# Mutations at the interface of a nanobody and bovine cystatin-15

Target, probable cystatin-15 from Bovinae: MFWKLPLLLGLLALGPHVCSWMFEDIGKTGQEFSMCVEFAIHHFNEHQPDENAYKLLWVRRSQHKKFSLTYLMDLHLGRTICKKHDEDIDNCPLQEGPEGKKVNCTFIVDSRPLYTKFTLLNSTCQQI

Starting binder, a 112-residue nanobody (VHH): EVQLVESGGGLVQAGGSLRLSCVASGIITSYSLLAWYRQPPGNERDWVATILGKSTLYADSVKGRFTVSRDNAKNTLYLQMNSLEPEDTATYYCWDYFRKIWGQGTLVTVSS

Predicted starting complex, target first:
């Protein structure tokens, strides 16, 4: 269990291998970051087998890779009552009861706004 | 096959405003990734603005002056252009990222 080492003390010995020196914390409301979040949620809904759409509940962590337009985000998503191709997911109510699944996802998104190009570099999701 | 048709271009004096429209022949949703580009005379096509869901992005040269928006019921993307400058003179194109299609363009000329 390498993840139990203290961050301050572990930087020299076993330090975080997720390249923490490459990423820095950013605000959750920046325009580029917000669009990357929308892109990641769209990608999630298109590629998961559940026909119901998931929407953002909150951003747990927001980071940016130094000297790049690469963003890391930890998102908490909730299952809605709407289908993933419905017109307006953002205003769709959350599913209640046992079918109201929640997911925590980490996404890494590369953004090339000059070319309107977004690439999902990594995604890891865990149902809660 | 989906087509995009821009309109609303024309001649306007510096400091003026125009609203461009881009009508899609297919359905657009909050999940459509749509953008405006412009091509100044004799130059390459430059990015202007992008919209996805509630999120918008703008090129630095147009921030605070231009607003991109979408009306899904009308399958229409808009670009509201205020405080126009001669440097904004260009043919403006809309772009649908996921469908990989361009509109035909609408010419905007800003006179000093």
């Amino acid at each position: 269990m390498f993840w139990k080492l203290p961050l301050l003390l572990g930087l020299l010995a076993l330090g975080p291998h997720v390249c923490s020196w490459m990423f820095e914390d950013i605000g959750k409301t920046g325009q580029e970051f917000s669009m990357c979040v929308e892109f990641a949620i769209h990608h999630f809904n298109e590629h998961q087998p559940d026909e119901n759409a998931y929407k953002l509940l909150w951003v747990r962590r927001s980071q940016h890779k130094k000297f790049s337009l690469t963003y890391l985000m930890d998102l908490h998503l909730g299952r809605t009552i709407c289908k993933k191709h419905d017109e307006d997911i953002d205003n769709c109510p959350l599913q209640e009861g046992p079918e109201g699944k929640k997911v925590n996802c980490t996404f890494i998104v590369d953004s090339r706004p000059l070319y309107t190009k977004f690439t999902l570099l990594n995604s890891t999701c865990q149902q809660i | 096959e989906v087509q995009l048709v821009e309109s609303g271009g024309g001649l306007v004096q510096a400091g003026g405003s125009l609203r461009l429209s881009c009508v899609a022949s297919g359905i657009i949703t909050s999940y459509s990734l749509l953008a405006w580009y412009r091509q100044p005379p004799g130059n390459e096509r430059d990015w202007v603005a992008t919209i996805l869901g509630k999120s918008t992005l703008y090129a630095d040269s147009v921030k605070g002056r231009f607003t991109v928006s979408r009306d899904n019921a009308k399958n229409t993307l808009y670009l509201q252009m205020n405080s126009l400058e001669p440097e904004d003179t260009a043919t403006y194109y809309c772009w649908d990222y996921f469908r990989k299609i361009w509109g035909q363009g609408t010419l905007v000329t800003v006179s000093s």

All structures and binding effects here are computed rather than measured, and may be mistaken. Residues are numbered sequentially along each chain, without an antibody numbering scheme.

The site combines a target helix carrying M35, E38, F39 and H42 with a loop and strand running from P113 to F118. An acidic stretch of the target around E87 and D90 borders it. In the starting model, the binder's CDR2 lies along the helix, its framework residues W47 and Y37 meet the loop and strand, and CDR1 and CDR3 touch both surfaces. Each round mutates the parent sequence, meaning the best design so far, and is judged against it.

## CDR1 and the adjoining CDR2 residues

Round 1 makes Y31D in CDR1, replacing a tyrosine that rests against target H42 and I89 and hydrogen bonds to target N45. The variant, set against the parent sequence, is predicted to be a stronger binder, and the mutation is carried forward. Binder D31 only grazes target H42, while the backbone of binder T56 gains a hydrogen bond to target Q31. The local contacts do not explain the gain, although removing the bulky ring may let the binder settle better elsewhere.

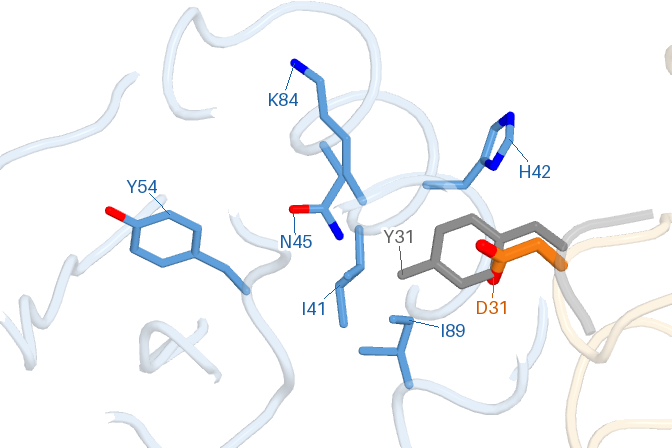
Y31D near target H42, N45 and I89, with the old side chain in gray, the new one in orange and target residues in blue. Here and below, any dashes link polar atoms that lie close in one sampled model; the discussion ignores those that don't recur across predictions.

Round 2 makes L33T in CDR1, where the leucine lies against target F118. The prediction is that L33T makes the nanobody bind much worse, and it is dropped. No reliable pose emerges. Threonine is shorter and more polar than leucine, so it probably covers the aromatic ring poorly.

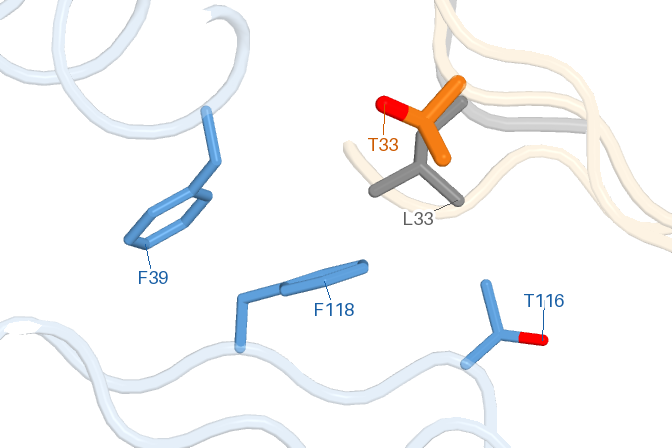
L33T with target F39, T116 and F118.

Round 3 pairs T29L in CDR1 with I51Y in CDR2. The original residues only brush target E87 and M35, respectively. If both mutations were made, binding would be expected to suffer severely, so neither is kept. The variant cannot be placed with confidence, and such light contacts do not explain the loss. One possibility is that the larger side chains disturb the binder's own loops.

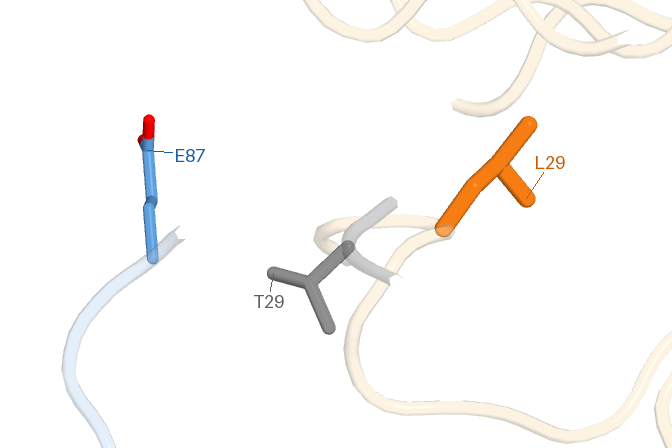
T29L beside target E87, with the variant laid onto the parent's pose.

## CDR2 and CDR1 around target M35, F39 and F118

Round 4 combines I51M and L52S in CDR2. Binder I51 scarcely reaches target M35, whereas binder L52 sits against M35, E38 and F39 of the target helix. With these mutations, the modelled complex seems far more loosely bound, and the parent sequence stands. Binder M51 remains peripheral, and S52 only skims target M35 and E38. The pose shifts, costing binder S55 and L57 some of their contacts. Losing the leucine's hydrophobic bulk is a likely cause, though the two mutations are not separated.

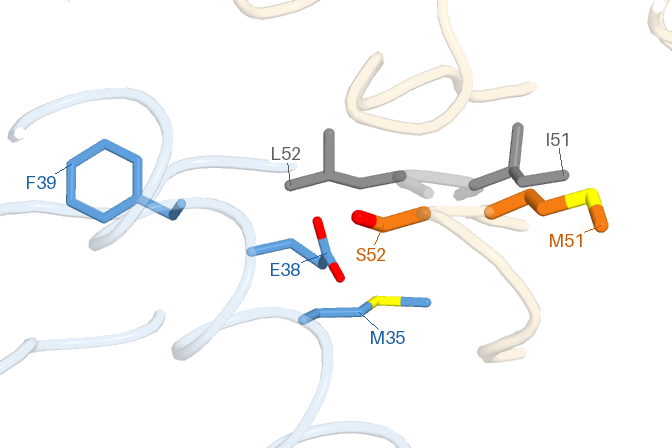
L52S and I51M with target M35, E38 and F39.

Round 5 makes L57G in CDR2. This leucine spans target Q31, E32 and M35 on the helix and target P113 on the loop. The computed effect on binding is strongly unfavorable, and the leucine stays. The variant has no dependable pose. Glycine removes the side chain and loosens the backbone, which probably breaks a nonpolar bridge between the two parts of the site.

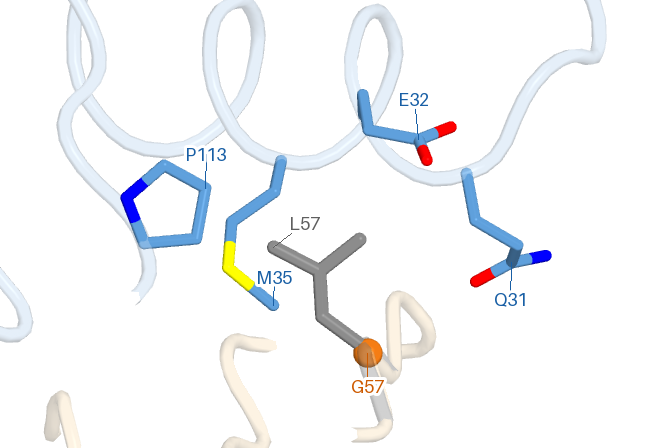
L57G overlaid on the parent's pose, with target Q31, E32, M35 and P113.

Round 6 makes L33I, exchanging the CDR1 leucine on target F118 for its isomer. Set against the parent sequence, the variant is a weaker binder in the prediction and is not kept. Binder I33 touches both target F39 and F118. However, binder F98 loses its packing on target F39, and binder Y37 its packing on target T116, while other contacts form. Isoleucine and threonine both branch next to the backbone, a shape that may fit this position poorly.

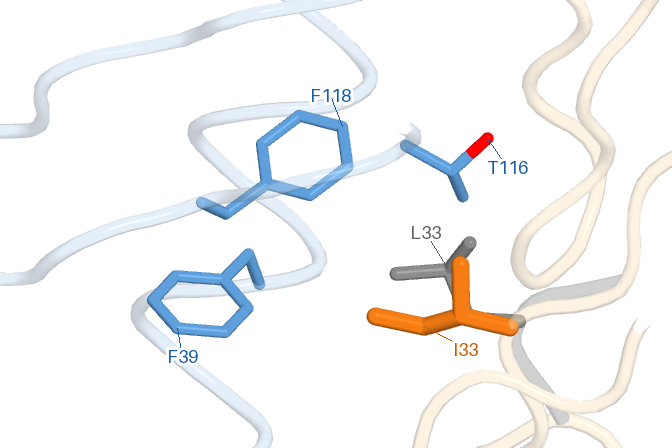
L33I among target F39, T116 and F118.

Round 7 combines S55F and T56K in CDR2. The serine lies against target S34 and M35 and hydrogen bonds to the M35 backbone, while the threonine's backbone bonds to target Q31. The pair is predicted to make the nanobody bind worse and is set aside. Binder F55 spreads over target Q31, S34, M35 and E38 without the serine's hydrogen bond, and binder K56 keeps the backbone bond. Binder D31 also comes close to target E38. Crowding against the helix or repulsion between these acids could outweigh the added packing.

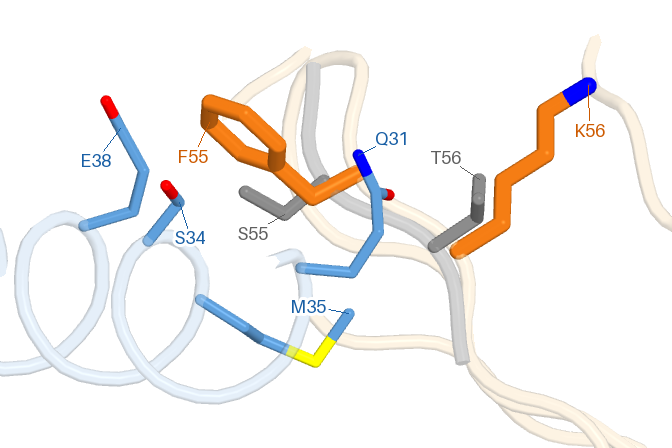
S55F and T56K with target Q31, S34, M35 and E38.

Round 8 makes L52I at the CDR2 leucine that covers target M35, E38 and F39. If this mutation were made, the model suggests that binding would be compromised, so the parent sequence is unchanged. Binder I52 no longer reaches target F39, and binder S55 loses its bond to the target M35 backbone. Because the isomers are similarly hydrophobic, reach toward target F39 appears to matter.

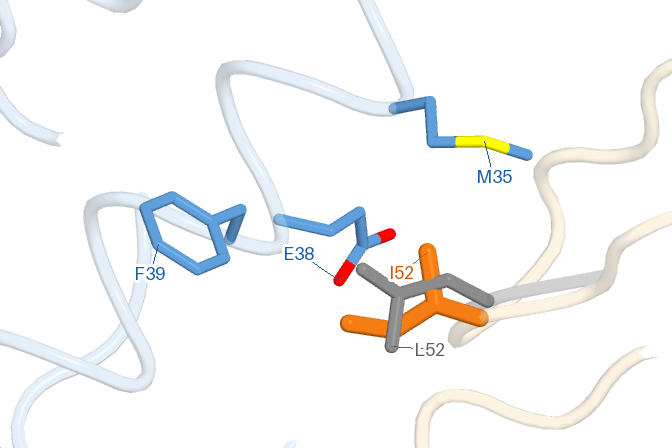
L52I facing target M35, E38 and F39.

Round 9 pairs S30G in CDR1 with L57M in CDR2. In the parent sequence, the serine lightly touches target D88, and the leucine meets target Q31, E32, M35 and P113. With both mutations, the predicted complex seems more loosely bound, and neither is retained. Binder G30 has no steady contact, while M57 keeps the leucine's partners and adds target F118. Binder S55 and T56 lose their hydrogen bonds to the helix, and binder D31 nears the like-charged target E46. Both new residues are more flexible, which may offset the extra reach.

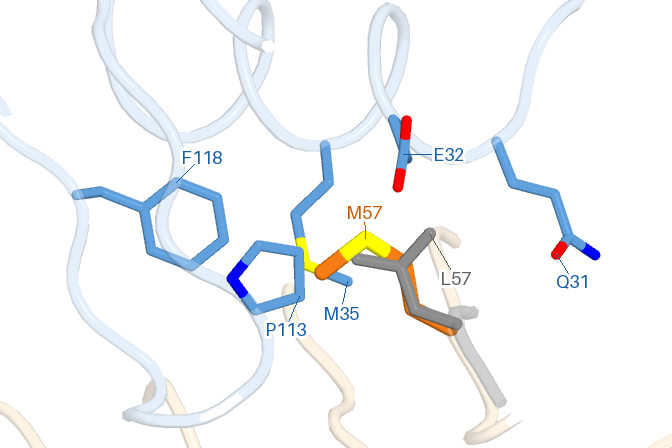
L57M with target Q31, E32, M35, P113 and F118.

Round 10 makes L52W, again replacing the leucine on target M35, E38 and F39. Its effect on binding is computed to be strongly unfavorable, and it is discarded. The tryptophan keeps those partners and adds target H42, to which binder D31 now hydrogen bonds. Yet binder S55 and T56 lose their bonds to the helix, and binder F98 leaves target F39. The indole may be too large to fit without displacing its neighbors.

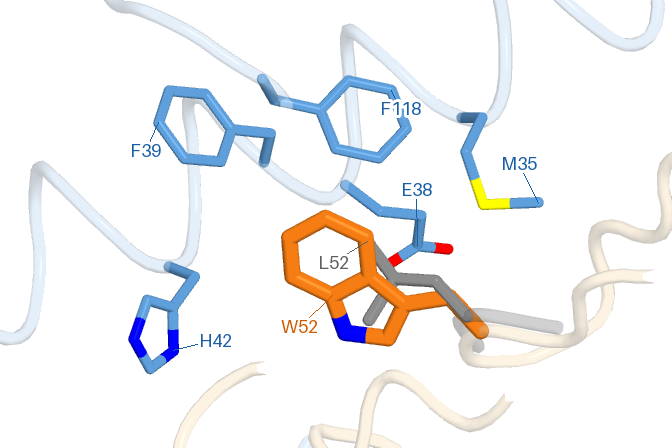
L52W with target M35, E38, F39, H42 and F118.

## The CDRs across the target helix and the P113 to F118 segment

Round 11 combines L57W in CDR2 with F98S in CDR3. The leucine links the target helix to target P113, and the phenylalanine rests on target F39 and H42. Compared with the parent sequence, the variant is predicted to be a much weaker binder and is dropped. Its placement is uncertain. Excess bulk at binder position 57, loss of aromatic packing at 98, or both could be responsible.

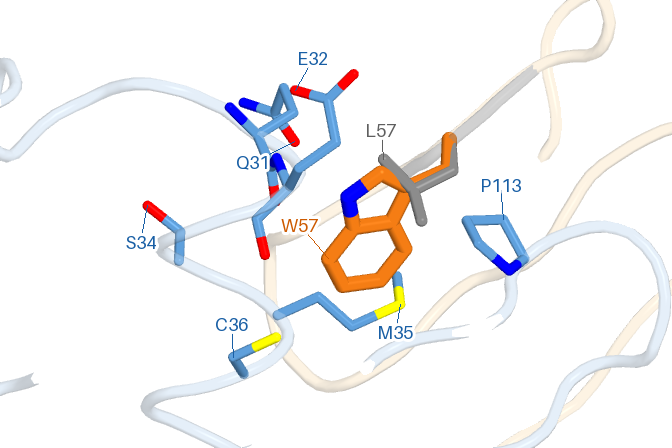
L57W laid onto the parent's pose, near target Q31, E32, M35 and P113.

Round 12 pairs D31E in CDR1 with T50W in CDR2. The aspartate grazes target H42, and the threonine sits against target M35. In the prediction, these mutations make the nanobody bind worse, and they are not adopted. Binder E31 hydrogen bonds to target H42, while binder W50 lies on target P113, T116 and F118. Binder L33 loses target F118, and binder Y37 trades its hydrogen bonds to target T116 for a bond to the target P113 backbone. The tryptophan seems to compete for surface that the binder already uses.

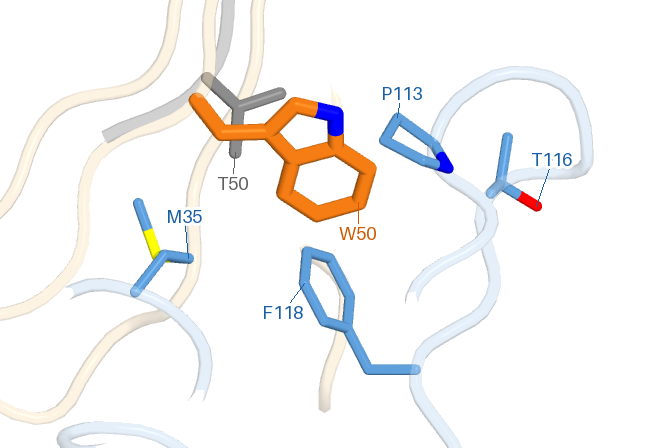
T50W with target M35, P113, T116 and F118.

Round 13 makes T50F and S55Y in CDR2. Both original residues contact target M35, and the serine also touches target S34. Were these mutations made, binding would be expected to fall sharply, so the parent sequence is retained. No trustworthy pose is found. Together with rounds 7 and 12, this suggests limited room for rings at binder positions 50 and 55, although neither position is mutated alone.

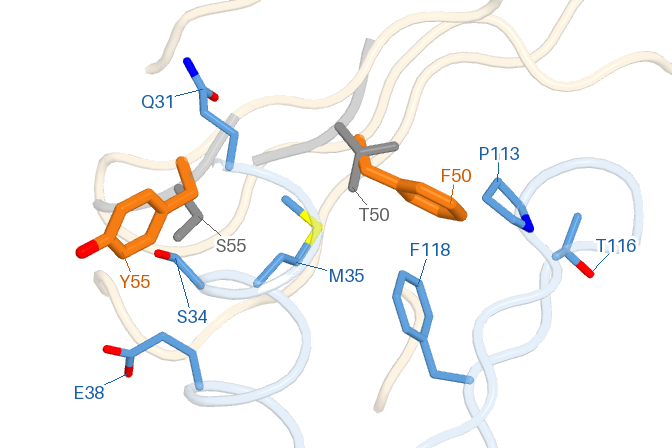
S55Y and T50F with target S34, M35, E38, P113 and F118.

Round 14 combines T56Y in CDR2 with F98L in CDR3. The threonine bonds through its backbone to target Q31, and the phenylalanine contacts target F39 and H42. With this pair, the computed complex seems far more loosely bound, and both are dropped. The pose is too uncertain to assign contacts. Binder F98 is also removed in round 11, so its ring may matter in this parent sequence, but a second mutation clouds each case.

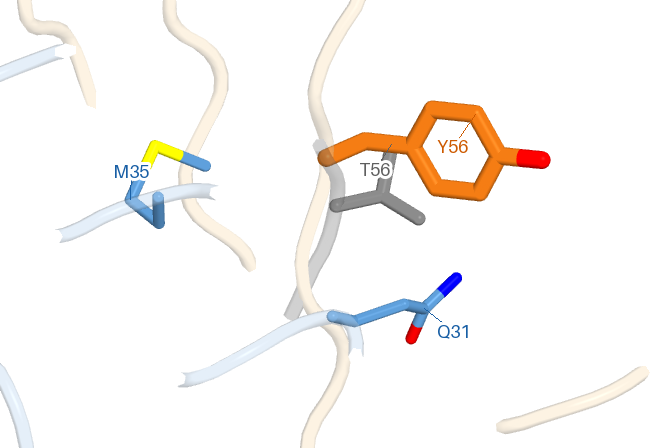
T56Y beside target Q31 and M35.

Round 15 makes L57F, changing only the leucine that touches target Q31, E32, M35 and P113. The predicted effect on binding is strongly unfavorable, and the leucine again stays. The model finds no settled position for the variant. Since glycine and phenylalanine each fare badly alone, this position probably depends on leucine's size and shape as well as its hydrophobicity.

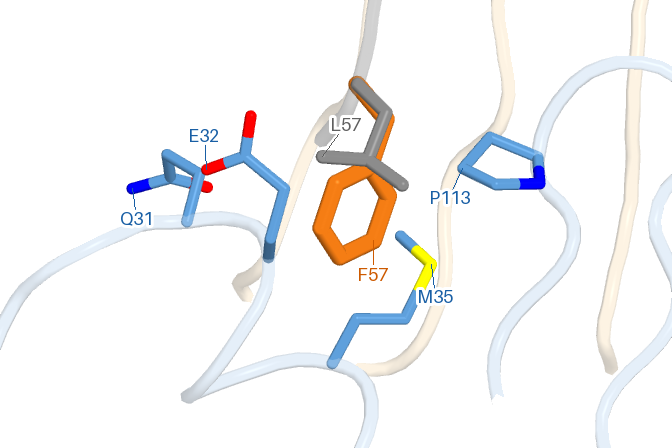
L57F superposed on the parent's pose, with target Q31, E32, M35 and P113.

## The target helix, strand and acidic border

Round 16 pairs G53K in CDR2 with W95Y in CDR3. The glycine just reaches target E38, and the tryptophan lies against target T116. Set against the parent sequence, the variant is predicted to be a roughly equivalent binder and is not carried forward. Binder K53 forms salt bridges with target E38 and D90, and binder Y95 keeps the contact with target T116. The bridges may barely repay the cost of shedding water and fixing a lysine in place, or the two mutations may cancel.

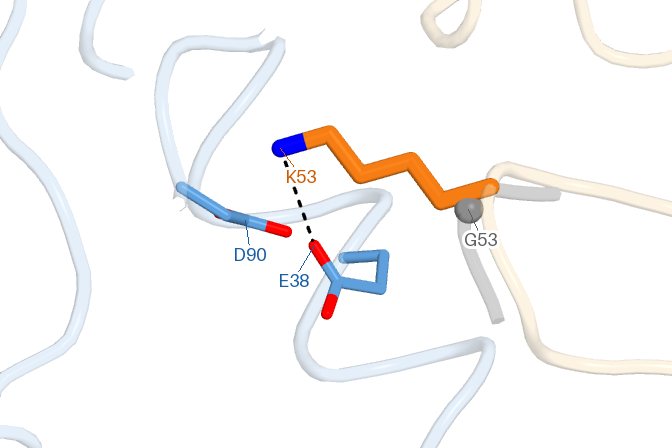
G53K with target E38 and D90.

Round 17 combines L52F in CDR2 with Y97K in CDR3. The leucine covers target M35, E38 and F39, while the tyrosine rests on target T116 and K117 and bonds to the target F118 backbone. The pair is predicted to make the nanobody bind better, and the variant becomes the parent sequence.

Binder F52 keeps the leucine's partners and adds target H42, which also gains a hydrogen bond from binder D31. Binder K97 lies on target T116 and bonds to the target Y115 backbone. Phenylalanine may supply the reach that serine and isoleucine lack, without tryptophan's bulk. As with L52W, the bonds from binder S55 and T56 to target M35 and Q31 are lost, so that loss alone is unlikely to explain round 10. The gain cannot be assigned to either mutation individually.

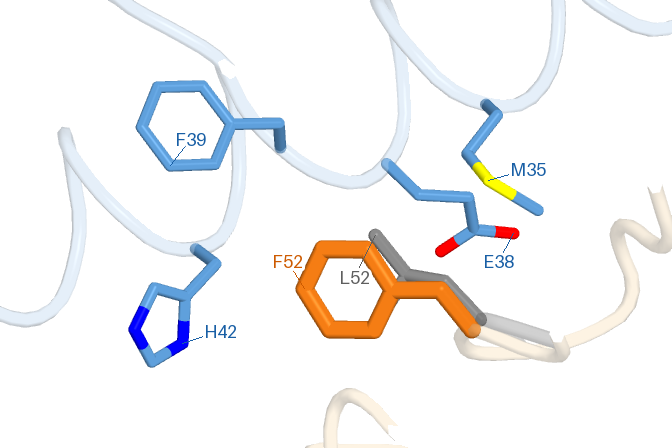
L52F with target M35, E38, F39 and H42.

Round 18 pairs S30K in CDR1 with S55A in CDR2. Binder S30 brushes target D88, while binder S55 lies against target S34 and M35 and now bonds to the S34 backbone. If these mutations were made, binding would be expected to improve, and both are kept.

Binder K30 hydrogen bonds to the backbone of target K84 and D86, bonds through its own backbone to target E87, and lies along target E87 and I89. Binder A55 fits against target M35 and E38. Binder K54 exchanges a backbone hydrogen bond to target E38 for a salt bridge, and binder framework residue N72 gains a bond to target E87. Lysine's length and charge plausibly suit this acidic loop, and alanine may sit comfortably against the helix, but their contributions are not separated.

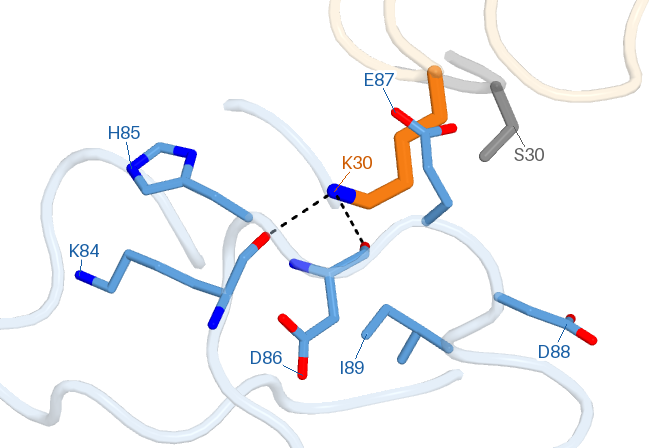
S30K beside target K84, H85, D86, E87, D88 and I89.

## The whole interface

The best design comes from round 18 and carries S30K, Y31D, L52F, S55A and Y97K. It is predicted to bind far better than the starting nanobody, and its interface is modelled with confidence.

Final binder: EVQLVESGGGLVQAGGSLRLSCVASGIITKDSLLAWYRQPPGNERDWVATIFGKATLYADSVKGRFTVSRDNAKNTLYLQMNSLEPEDTATYYCWDKFRKIWGQGTLVTVSS

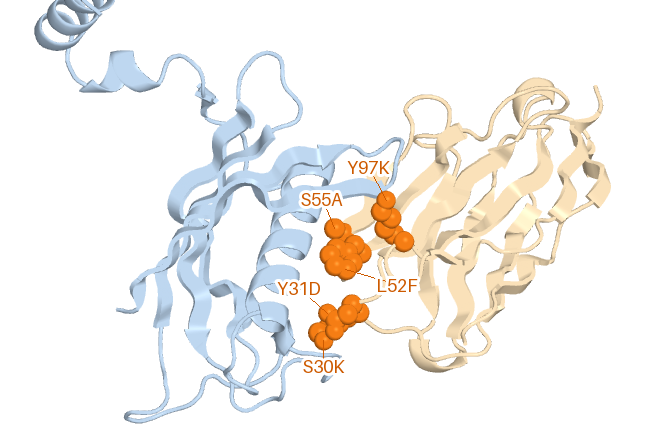
The whole final complex, with the target in pale blue, the binder in pale orange and side chains that differ from the start as orange spheres.

The predictions favor a closely fitted hydrophobic center over target M35, F39, P113 and F118. The firmest evidence is for leucine at binder positions 33 and 57, where every single mutation tried lowers predicted binding. Binder position 52 appears to need a nonpolar side chain that reaches target F39 but is smaller than tryptophan, with phenylalanine favored in combination with K97. Small residues are preferred at binder positions 50 and 55, though that evidence comes from paired mutations. Binder A35, Y37 and W47 cover target P113, L114 and T116, but are never varied.

Around this center, the predictions favor polar binder residues: aspartate over tyrosine at 31 and, within their respective pairs, lysines at 30 and 97 that reach the target backbone. They argue against shrinking the central leucines or replacing them with residues branched next to the backbone, and against a ring at binder position 57. Less certainly, they disfavor rings at binder positions 50 and 55 and removal of binder F98, although F98 is not among the final design's main contacts. Added packing or salt bridges do not by themselves ensure better predicted binding, particularly when the new side chain displaces a neighbor from the target.